An arginine in a target loop stood out in this binding site, gathering hydrogen bonds from along the binder's CDR3. The target was a pentapeptide repeat-containing protein from Enterobacteriaceae, and the binder a 118-residue nanobody. All structures and binding effects were model predictions, and experiments might show otherwise.

Target sequence: MNSADLSKILEEHKVWITSMRESGSRANLRGANLRDADLRGADLCDADLCGANLRDANLRDADLCDADLRDAD

Starting nanobody: QVQLVESGGGLVQAGGSLRLSCAASGSTSIPSLMGWYRQAPGKQRDFLAVISSTGRTYYADSVKGRFTISRDNAKNTAYLQMNSLKVEDTAVYYCAAQTPEDRDRGYWGQGTQVTVSS

This is the structural model for those sequences.
């Protein structure tokens, strides 16, 4: 997954957070290849990361409250 | 079913402060997000602030520096500290929350009136 696509997903997710789910989109990163991704400080509360490959990703200071991480690496 | 009850609204002079509280009940888990919004007559509802269960905060630019959101997870309560109030802050203030078990809707309180006089 390229960084521009990831950035767009995260921007829509932030709108979904701040609108109380009335606009934007929940981040759908199910099965995504995020190996080595830069996710520092990412707003991922309630994101769908089920089955994502997060090996060697940088998650420093990311907010993963209630994110779905089932079967993620 | 989640219920939200706002308190702390009222009449205040410009330059003054108010603290709003929002108590959540009826949830099987603590809300992932709690937030504050306001609506003045004839206007659309405005986003003010959101806080996650881990304490990550988000603010509208219009209130950054004057308003502070916080929460107490043990009491299942969110707060909005409002300082340096202006007449333009006059509105009905709404609390909102969302839970991880119900991702297709948010829950909203009935609102509390804040009136700022010059």
């Amino acid at each position: 997954m390229n960084s521009a696509d990831l950035s767009k997903i995260l921007e829509e997710h932030k709108v979904w957070i701040t609108s109380m789910r009335e606009s934007g989109s929940r981040a759908n990163l199910r099965g995504a290849n995020l190996r080595d991704a830069d996710l520092r400080g990412a707003d991922l509360c309630d994101a769908d990361l089920c089955g994502a490959n997060l090996r060697d990703a940088n998650l420093r200071d990311a907010d993963l409250c209630d994110a779905d991480l089932r079967d993620a690496d | 079913q989640v219920q939200l009850v706002e308190s702390g609204g009222g009449l205040v002079q410009a330059g003054g402060s108010l603290r709003l509280s929002c108590a959540a009940s009826g949830s099987t888990s603590i809300p992932s997000l709690m937030g504050w919004y306001r609506q003045a007559p004839g206007k659309q509802r405005d986003f003010l602030a959101v806080i996650s269960s881990t304490g990550r905060t988000y603010y509208a630019d219009s209130v950054k520096g004057r308003f502070t959101i916080s929460r107490d997870n043990a009491k299942n309560t969110a707060y909005l500290q409002m300082n340096s109030l202006k007449v333009e802050d006059t509105a009905v203030y709404y609390c909102a929350a969302q839970t991880p078990e119900d991702r297709d809707r948010g829950y909203w309180g009935q609102g509390t009136q804040v009136t700022v006089s010059s």

Numbering was sequential along each chain, with no antibody scheme applied. The arginine, target R21, lay beside the hydrophobic I17 and M20, while target D43, D46, D63 and D66 formed an acidic surface with C45 and C65. Each round introduced mutations into the template, the best nanobody so far.

## Round 1: T54I/R103G

T54I/R103G appeared highly detrimental to predicted binding, and no reliable complex emerged. Binder T54 had hydrogen-bonded to target D63, while R103 had formed a salt bridge with target D46 and rested against R21 and R26. Both polar side chains disappeared together, so neither mutation could be blamed alone.

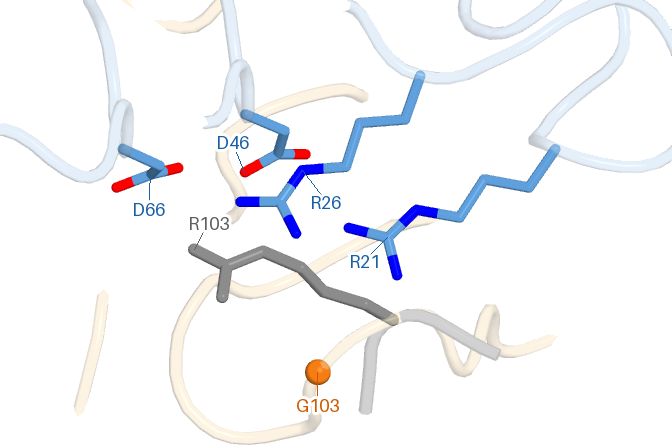
R103G near target R21, R26, D46 and D66, with the old side chain gray, the new residue orange and target residues blue. The close-ups each come from a single predicted structure, whose polar contacts are dashed; only those that persist from model to model count as bonds in the text.

## Round 2: V50H

What V50H did to predicted binding, relative to the template, was reduce it sharply. Binder V50 had only grazed target I17, T18 and M20. The variant could not be placed confidently, but the larger, more polar histidine plausibly crowded this largely hydrophobic patch.

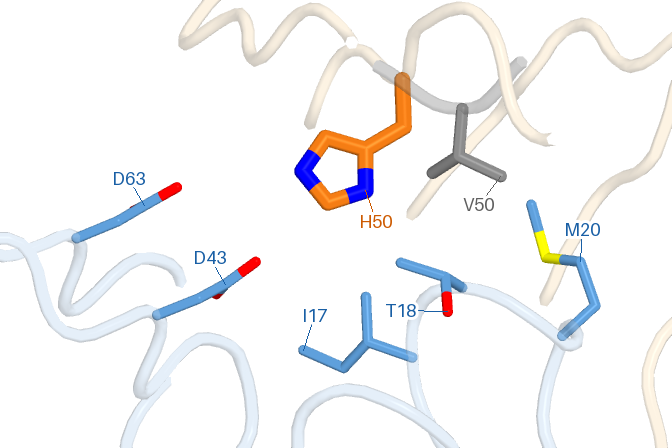
V50H beside target I17, T18, M20, D43 and D63.

## Round 3: P100S/R105D

The predicted consequence of P100S/R105D was strengthened binding, and the variant became the template. Serine kept proline's contact with target D66, while position 105 lost its backbone hydrogen bond to target R21. Binder Q98 gained a bond to the target M20 backbone, S32 lost one to target D66, and R103 drew away from the positive target R21 and R26. Reduced repulsion may have helped, but neither mutation was isolated.

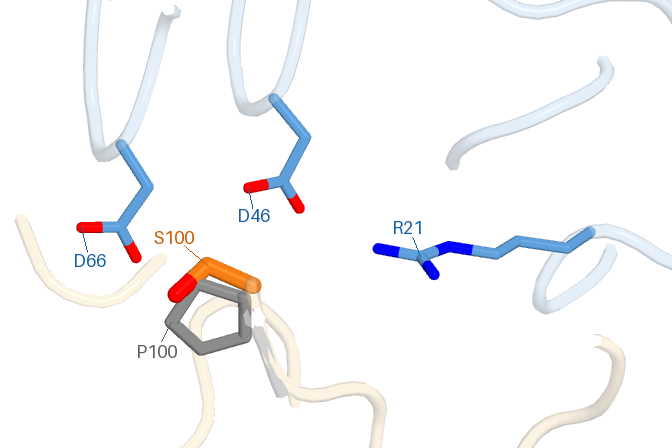
P100S with target R21, D46 and D66.

## Round 4: A97I/S100Y

A97I/S100Y appeared very harmful to modelled binding. Binder A97 had lightly touched target M20, and S100 had lain against target D66. Either bulkier replacement might have displaced CDR3, although there was no dependable structure to confirm this.

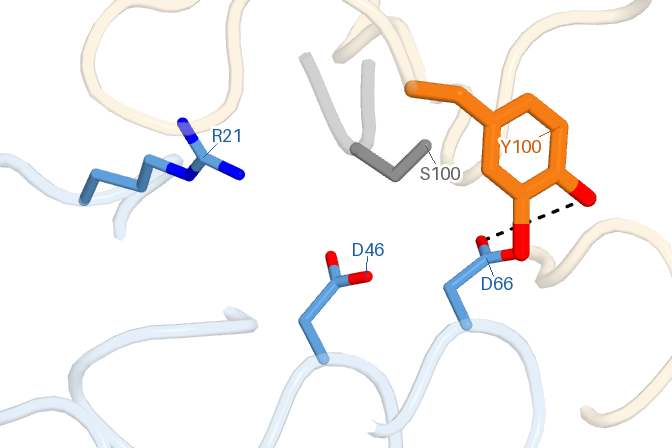
S100Y near target R21, D46 and D66.

## Round 5: S32Q/S100Y

Relative to the template, S32Q/S100Y greatly reduced predicted binding and left the binding mode unresolved. Both serines had contacted target D66, and S32 had hydrogen-bonded to target D46. A second setback involving S100Y cast suspicion on the tyrosine, though each included another mutation.

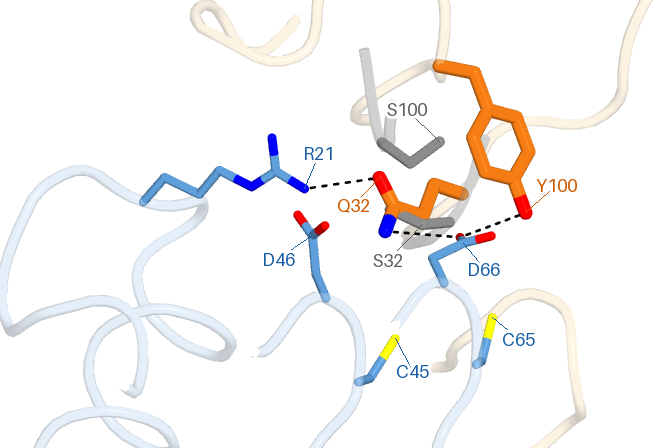
S32Q/S100Y among target R21, C45, D46, C65 and D66.

## Round 6: Y58R/R103D

The computed consequence of Y58R/R103D was severely weakened binding, with no trustworthy pose. Binder Y58 had covered target K14, I17 and T18 and hydrogen-bonded to D43, whereas R103 only brushed target R21 in this template. Losing the aromatic ring, or adding a carboxylate near the acidic surface, could each have been costly.

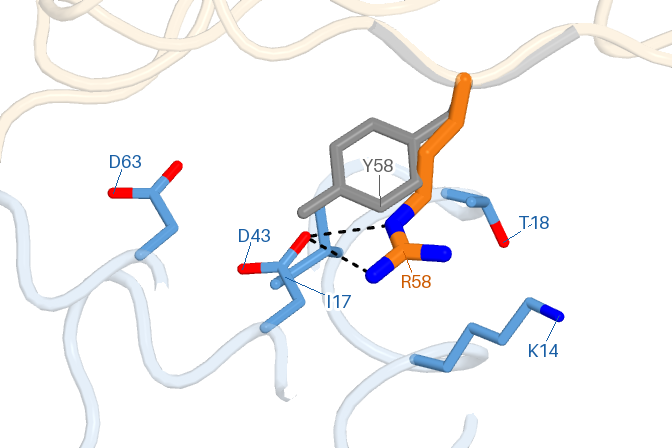
Y58R with target K14, I17, T18, D43 and D63.

## Round 7: Q98N

Q98N appeared beneficial to predicted binding and was carried forward. Asparagine, one methylene shorter, still packed against target M20 and R21 but lacked glutamine's hydrogen bonds to both. The contacts did not explain the gain; the smaller amide may simply have fitted more easily.

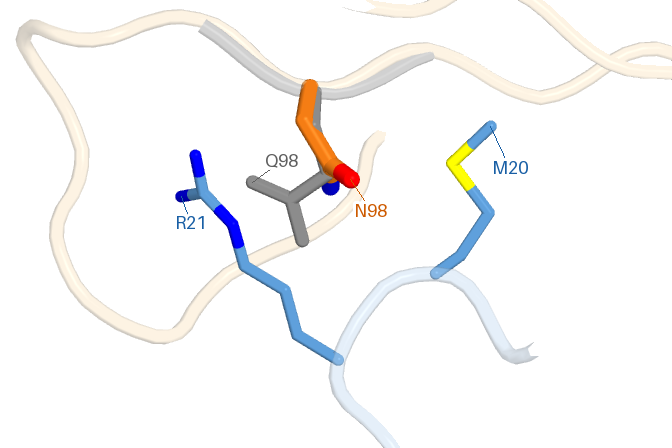
Q98N against target M20 and R21.

## Round 8: S53D/D105L

What S53D/D105L did to expected binding was lower it steeply, leaving no credible complex. Binder S53 had sat at the edge of target C65 and D66, and D105 had scarcely reached target R21. Repulsion between the new aspartate and target D66 was plausible, but the leucine could also have contributed.

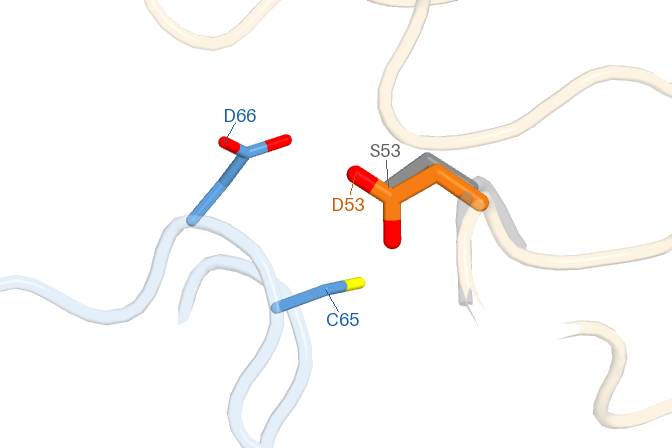
S53D beside target C65 and D66.

## Round 9: L33Y/N98I

L33Y/N98I resulted in much weaker predicted binding. Tyrosine retained leucine's packing against target I17 and C45 and added a hydrogen bond to D43, while isoleucine still met target M20 and R21. Elsewhere, binder S32 lost its packing against target D66, as did Y58 against target I17. These modest shifts did not readily explain so large a decline.

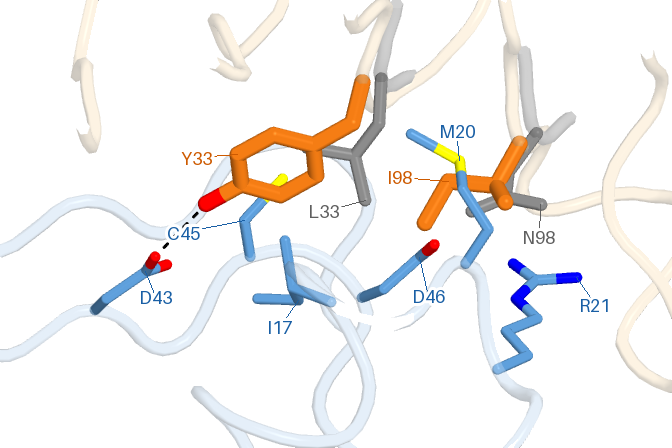
L33Y/N98I among target I17, M20, R21, D43 and C45.

## Round 10: L33Y/D105R

L33Y/D105R appeared favorable for modelled binding and gave the new template. Binder Y33 again laid its ring against target I17 and C45 and hydrogen-bonded to D43, suiting this border between nonpolar and acidic surface. The restored R105 regained its backbone bond to target R21, and binder N98 bonded to the target I17 backbone. Binder R56 also switched its salt bridge from target D43 to D63. The comparison suggested that N98I had been the liability in round 9, although a benefit from D105R could not be excluded.

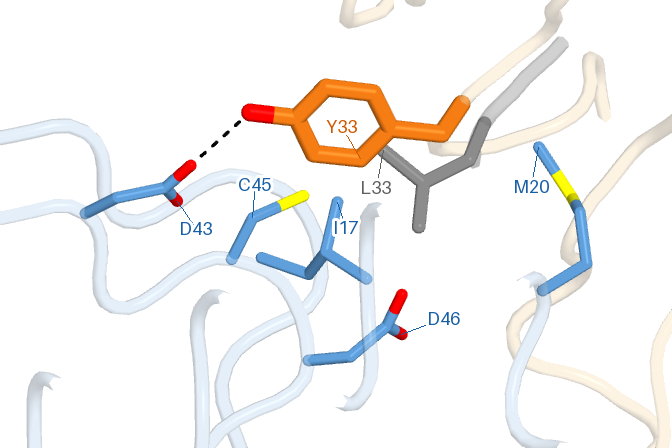
L33Y with target I17, M20, D43, C45 and D46.

## Round 11: S100V/R103E

Compared with the template, S100V/R103E reduced predicted binding drastically. Binder R103 had lain against target W16, R21 and R26 and formed a salt bridge with D46. Glutamate replaced this network with a salt bridge to target R26, and valine largely lost serine's contact with target D66. Matching one target charge apparently did not offset the wider losses.

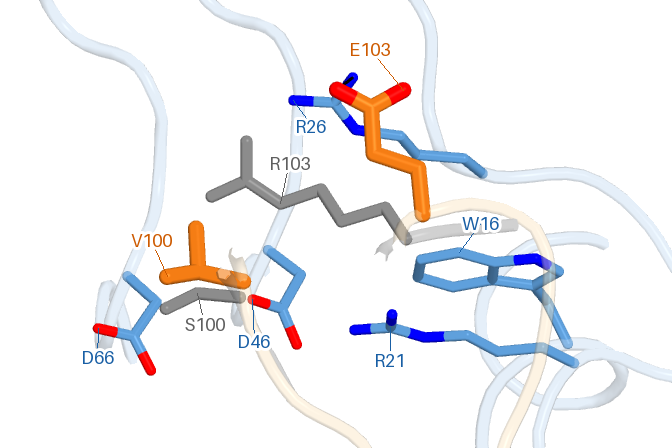
S100V/R103E near target W16, R21, R26, D46 and D66.

## Round 12: A96M/N98E

The modelled consequence of A96M/N98E was far weaker binding, and the nanobody could not be reliably positioned. Binder A96 and N98 had both contacted target M20, with N98 also bonding to the target I17 backbone. Longer side chains may have overfilled this space, despite glutamate's potential attraction to target R21.

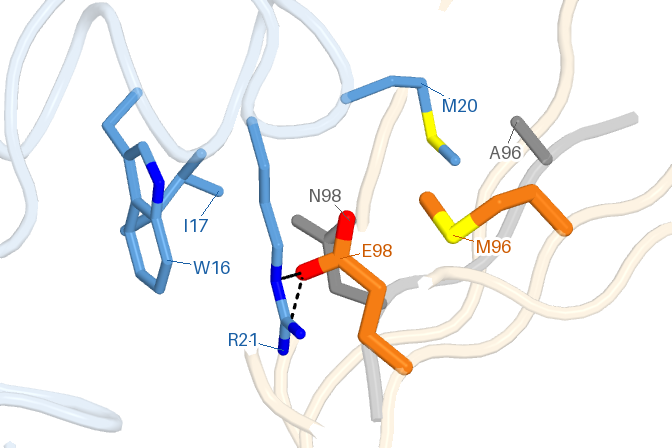
A96M/N98E beside target W16, I17, M20 and R21.

## Round 13: R103H

R103H appeared inconsequential for predicted binding, so the template was kept. Histidine preserved packing against target W16, R26 and D46. It gave up the salt bridge to D46 and the contacts with R21 and D66, but exchanged a like-charge approach to R26 for a hydrogen bond. These effects may have roughly cancelled.

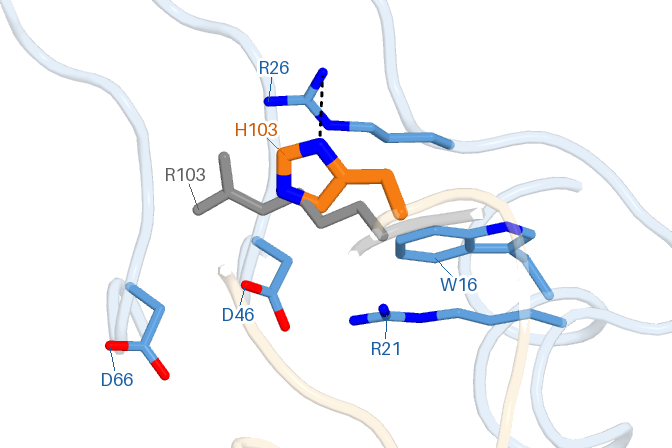
R103H with target W16, R21, R26, D46 and D66.

## Round 14: R56S/R103H

What R56S/R103H did to predicted binding was improve it, and both mutations entered the template. Binder R56 had reached the target G41 and D61 backbones, contacted D43 and formed a salt bridge with D63. Serine instead made a compact, hydrogen-bonded contact with D63, while histidine behaved as before. Binder Y58 regained packing against target I17, and N98 moved its hydrogen bond from target I17 to R21. Since R103H alone had been neutral, the gain pointed to R56S in this background, perhaps because the shorter residue let its neighbors settle.

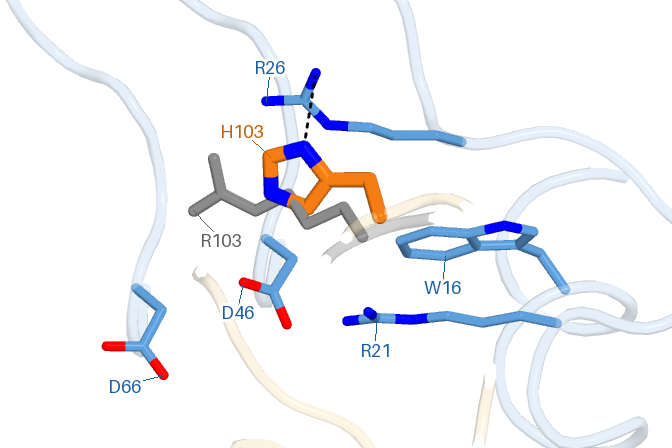
R103H amid target W16, R21, R26, D46 and D66.

## Round 15: T54I/R105Y

The expected consequence of T54I/R105Y was weakened binding. Isoleucine traded threonine's hydrogen bond to target D63 for packing against D63 and C65. Position 105 remained peripheral, but binder N98 lost its hydrogen bond to target R21. Either mutation could have been responsible.

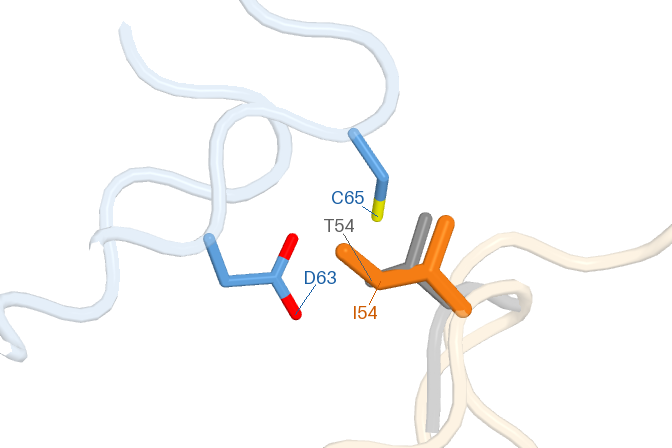
T54I beside target D63 and C65.

## Round 16: S52Y/H103M

S52Y/H103M appeared strongly detrimental to computed binding. Binder Y52 lost serine's hydrogen bond to target D63, spread across I17, C45 and C65, and bonded to D43, which lost its bond to binder Y33. Methionine packed much as histidine had, without the hydrogen bond to target R26. The added contact may have come at the expense of better-placed polar interactions.

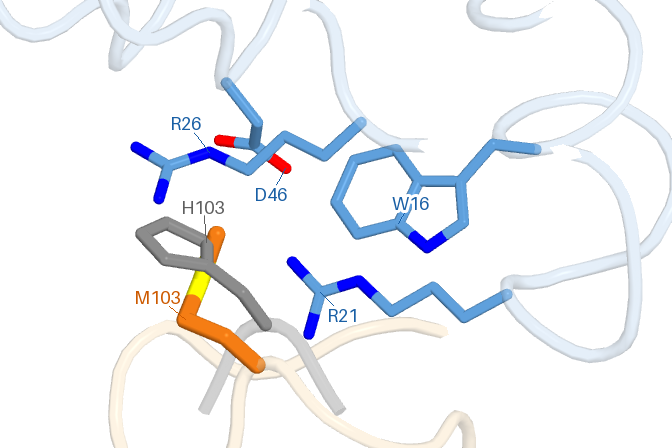
H103M with target W16, R21, R26 and D46.

## Round 17: S32Y/R105E

Relative to the template, S32Y/R105E cut predicted binding heavily and yielded no convincing pose. Binder S32 had hydrogen-bonded to target D46 and D66, whereas R105 had only skimmed target M20 and R21. Tyrosine was possibly too large for the serine's niche, though the charge reversal was not tested separately.

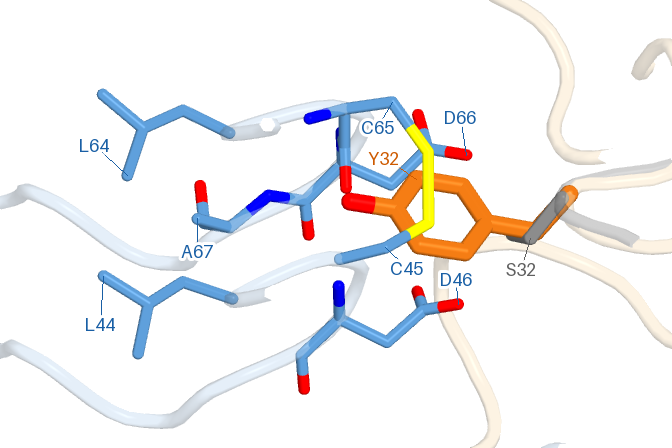
S32Y, with the variant laid onto the earlier design's pose, near target C45, D46, C65 and D66.

## Round 18: S32Q/D104Y

S32Q/D104Y led to greatly weakened binding in the model. Glutamine hydrogen-bonded to target R21 and D66 but lost serine's bond to D46, while position 104 stayed marginal. Binder H103 gained a bond to target D46 but lost its W16 packing and R26 bond, and binder N98 lost its bond to target R21. The longer glutamine may have disturbed this network, although D104Y could not be cleared.

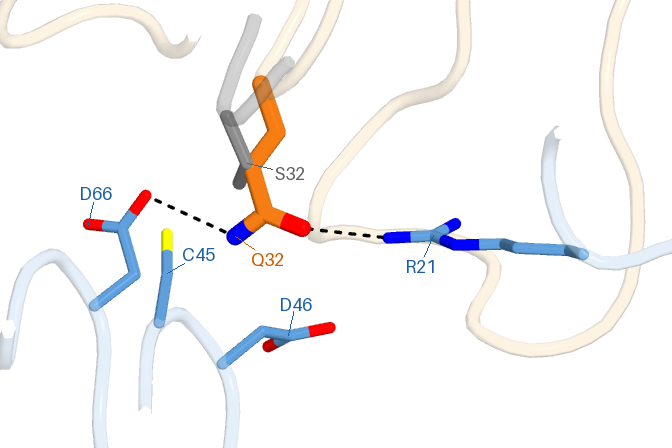
S32Q among target R21, C45, D46 and D66.

## Round 19: T54V/S56T

T54V/S56T appeared to make little difference to predicted binding, and the template stood. Valine exchanged the hydrogen bond to target D63 for packing against D63 and C65, while binder T56 kept serine's bond to D63. A hydroxyl at position 54 therefore seemed dispensable, at least in this pairing.

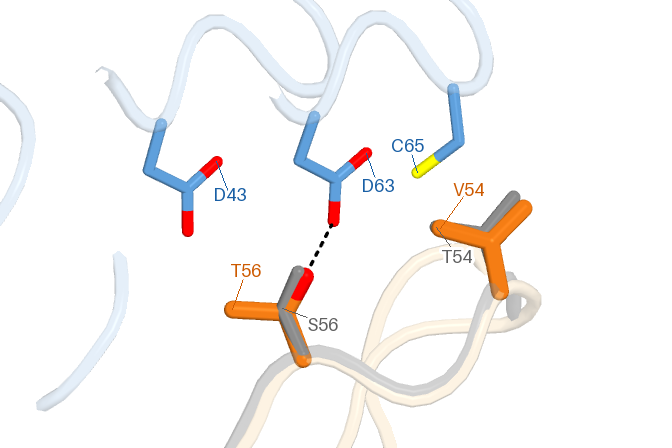
T54V/S56T near target D43, D63 and C65.

## The final design and the target's preferences

The best design was the round 14 template, which carried L33Y/R56S/Q98N/P100S/R103H. It had a confidently modelled interface and was predicted to bind far better than the starting nanobody.

Final nanobody: QVQLVESGGGLVQAGGSLRLSCAASGSTSIPSYMGWYRQAPGKQRDFLAVISSTGSTYYADSVKGRFTISRDNAKNTAYLQMNSLKVEDTAVYYCAANTSEDHDRGYWGQGTQVTVSS

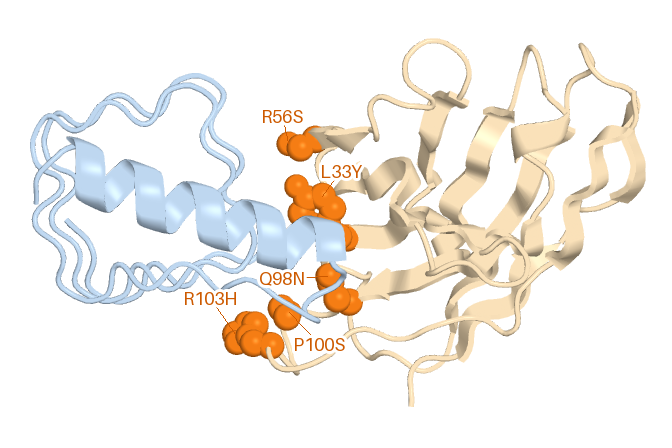
The final complex, with the target pale blue, the binder pale orange and side chains that differ from the start as orange spheres.

On the target's acidic surface, the predictions favored neutral hydroxyl donors. Binder S32 bridged target D46 and D66, the small S52, T54 and S56 surrounded target D63, and Y33 and Y58 combined bonds to target D43 with packing against I17. Valine at 54 with threonine at 56 was tolerated.

Around target M20 and R21, the predictions favored compact binder residues: valine at 50, alanine at 96 and asparagine at 98, with the CDR3 backbone holding R21. Histidine or arginine suited position 103 beside target W16, R26 and D46, and serine served at 100 against target D66. Framework Y37, R45, F47 and W108 engaged target T18, M20 and E22 but were never varied.

The predictions argued against added bulk at binder positions 32, 50, 52, 96, 97 and 100, acidic residues at 53, 98 and 103, and loss of Y58. Of these cautions, only the one at position 50 rested on a single mutation; the others were inferred from pairs.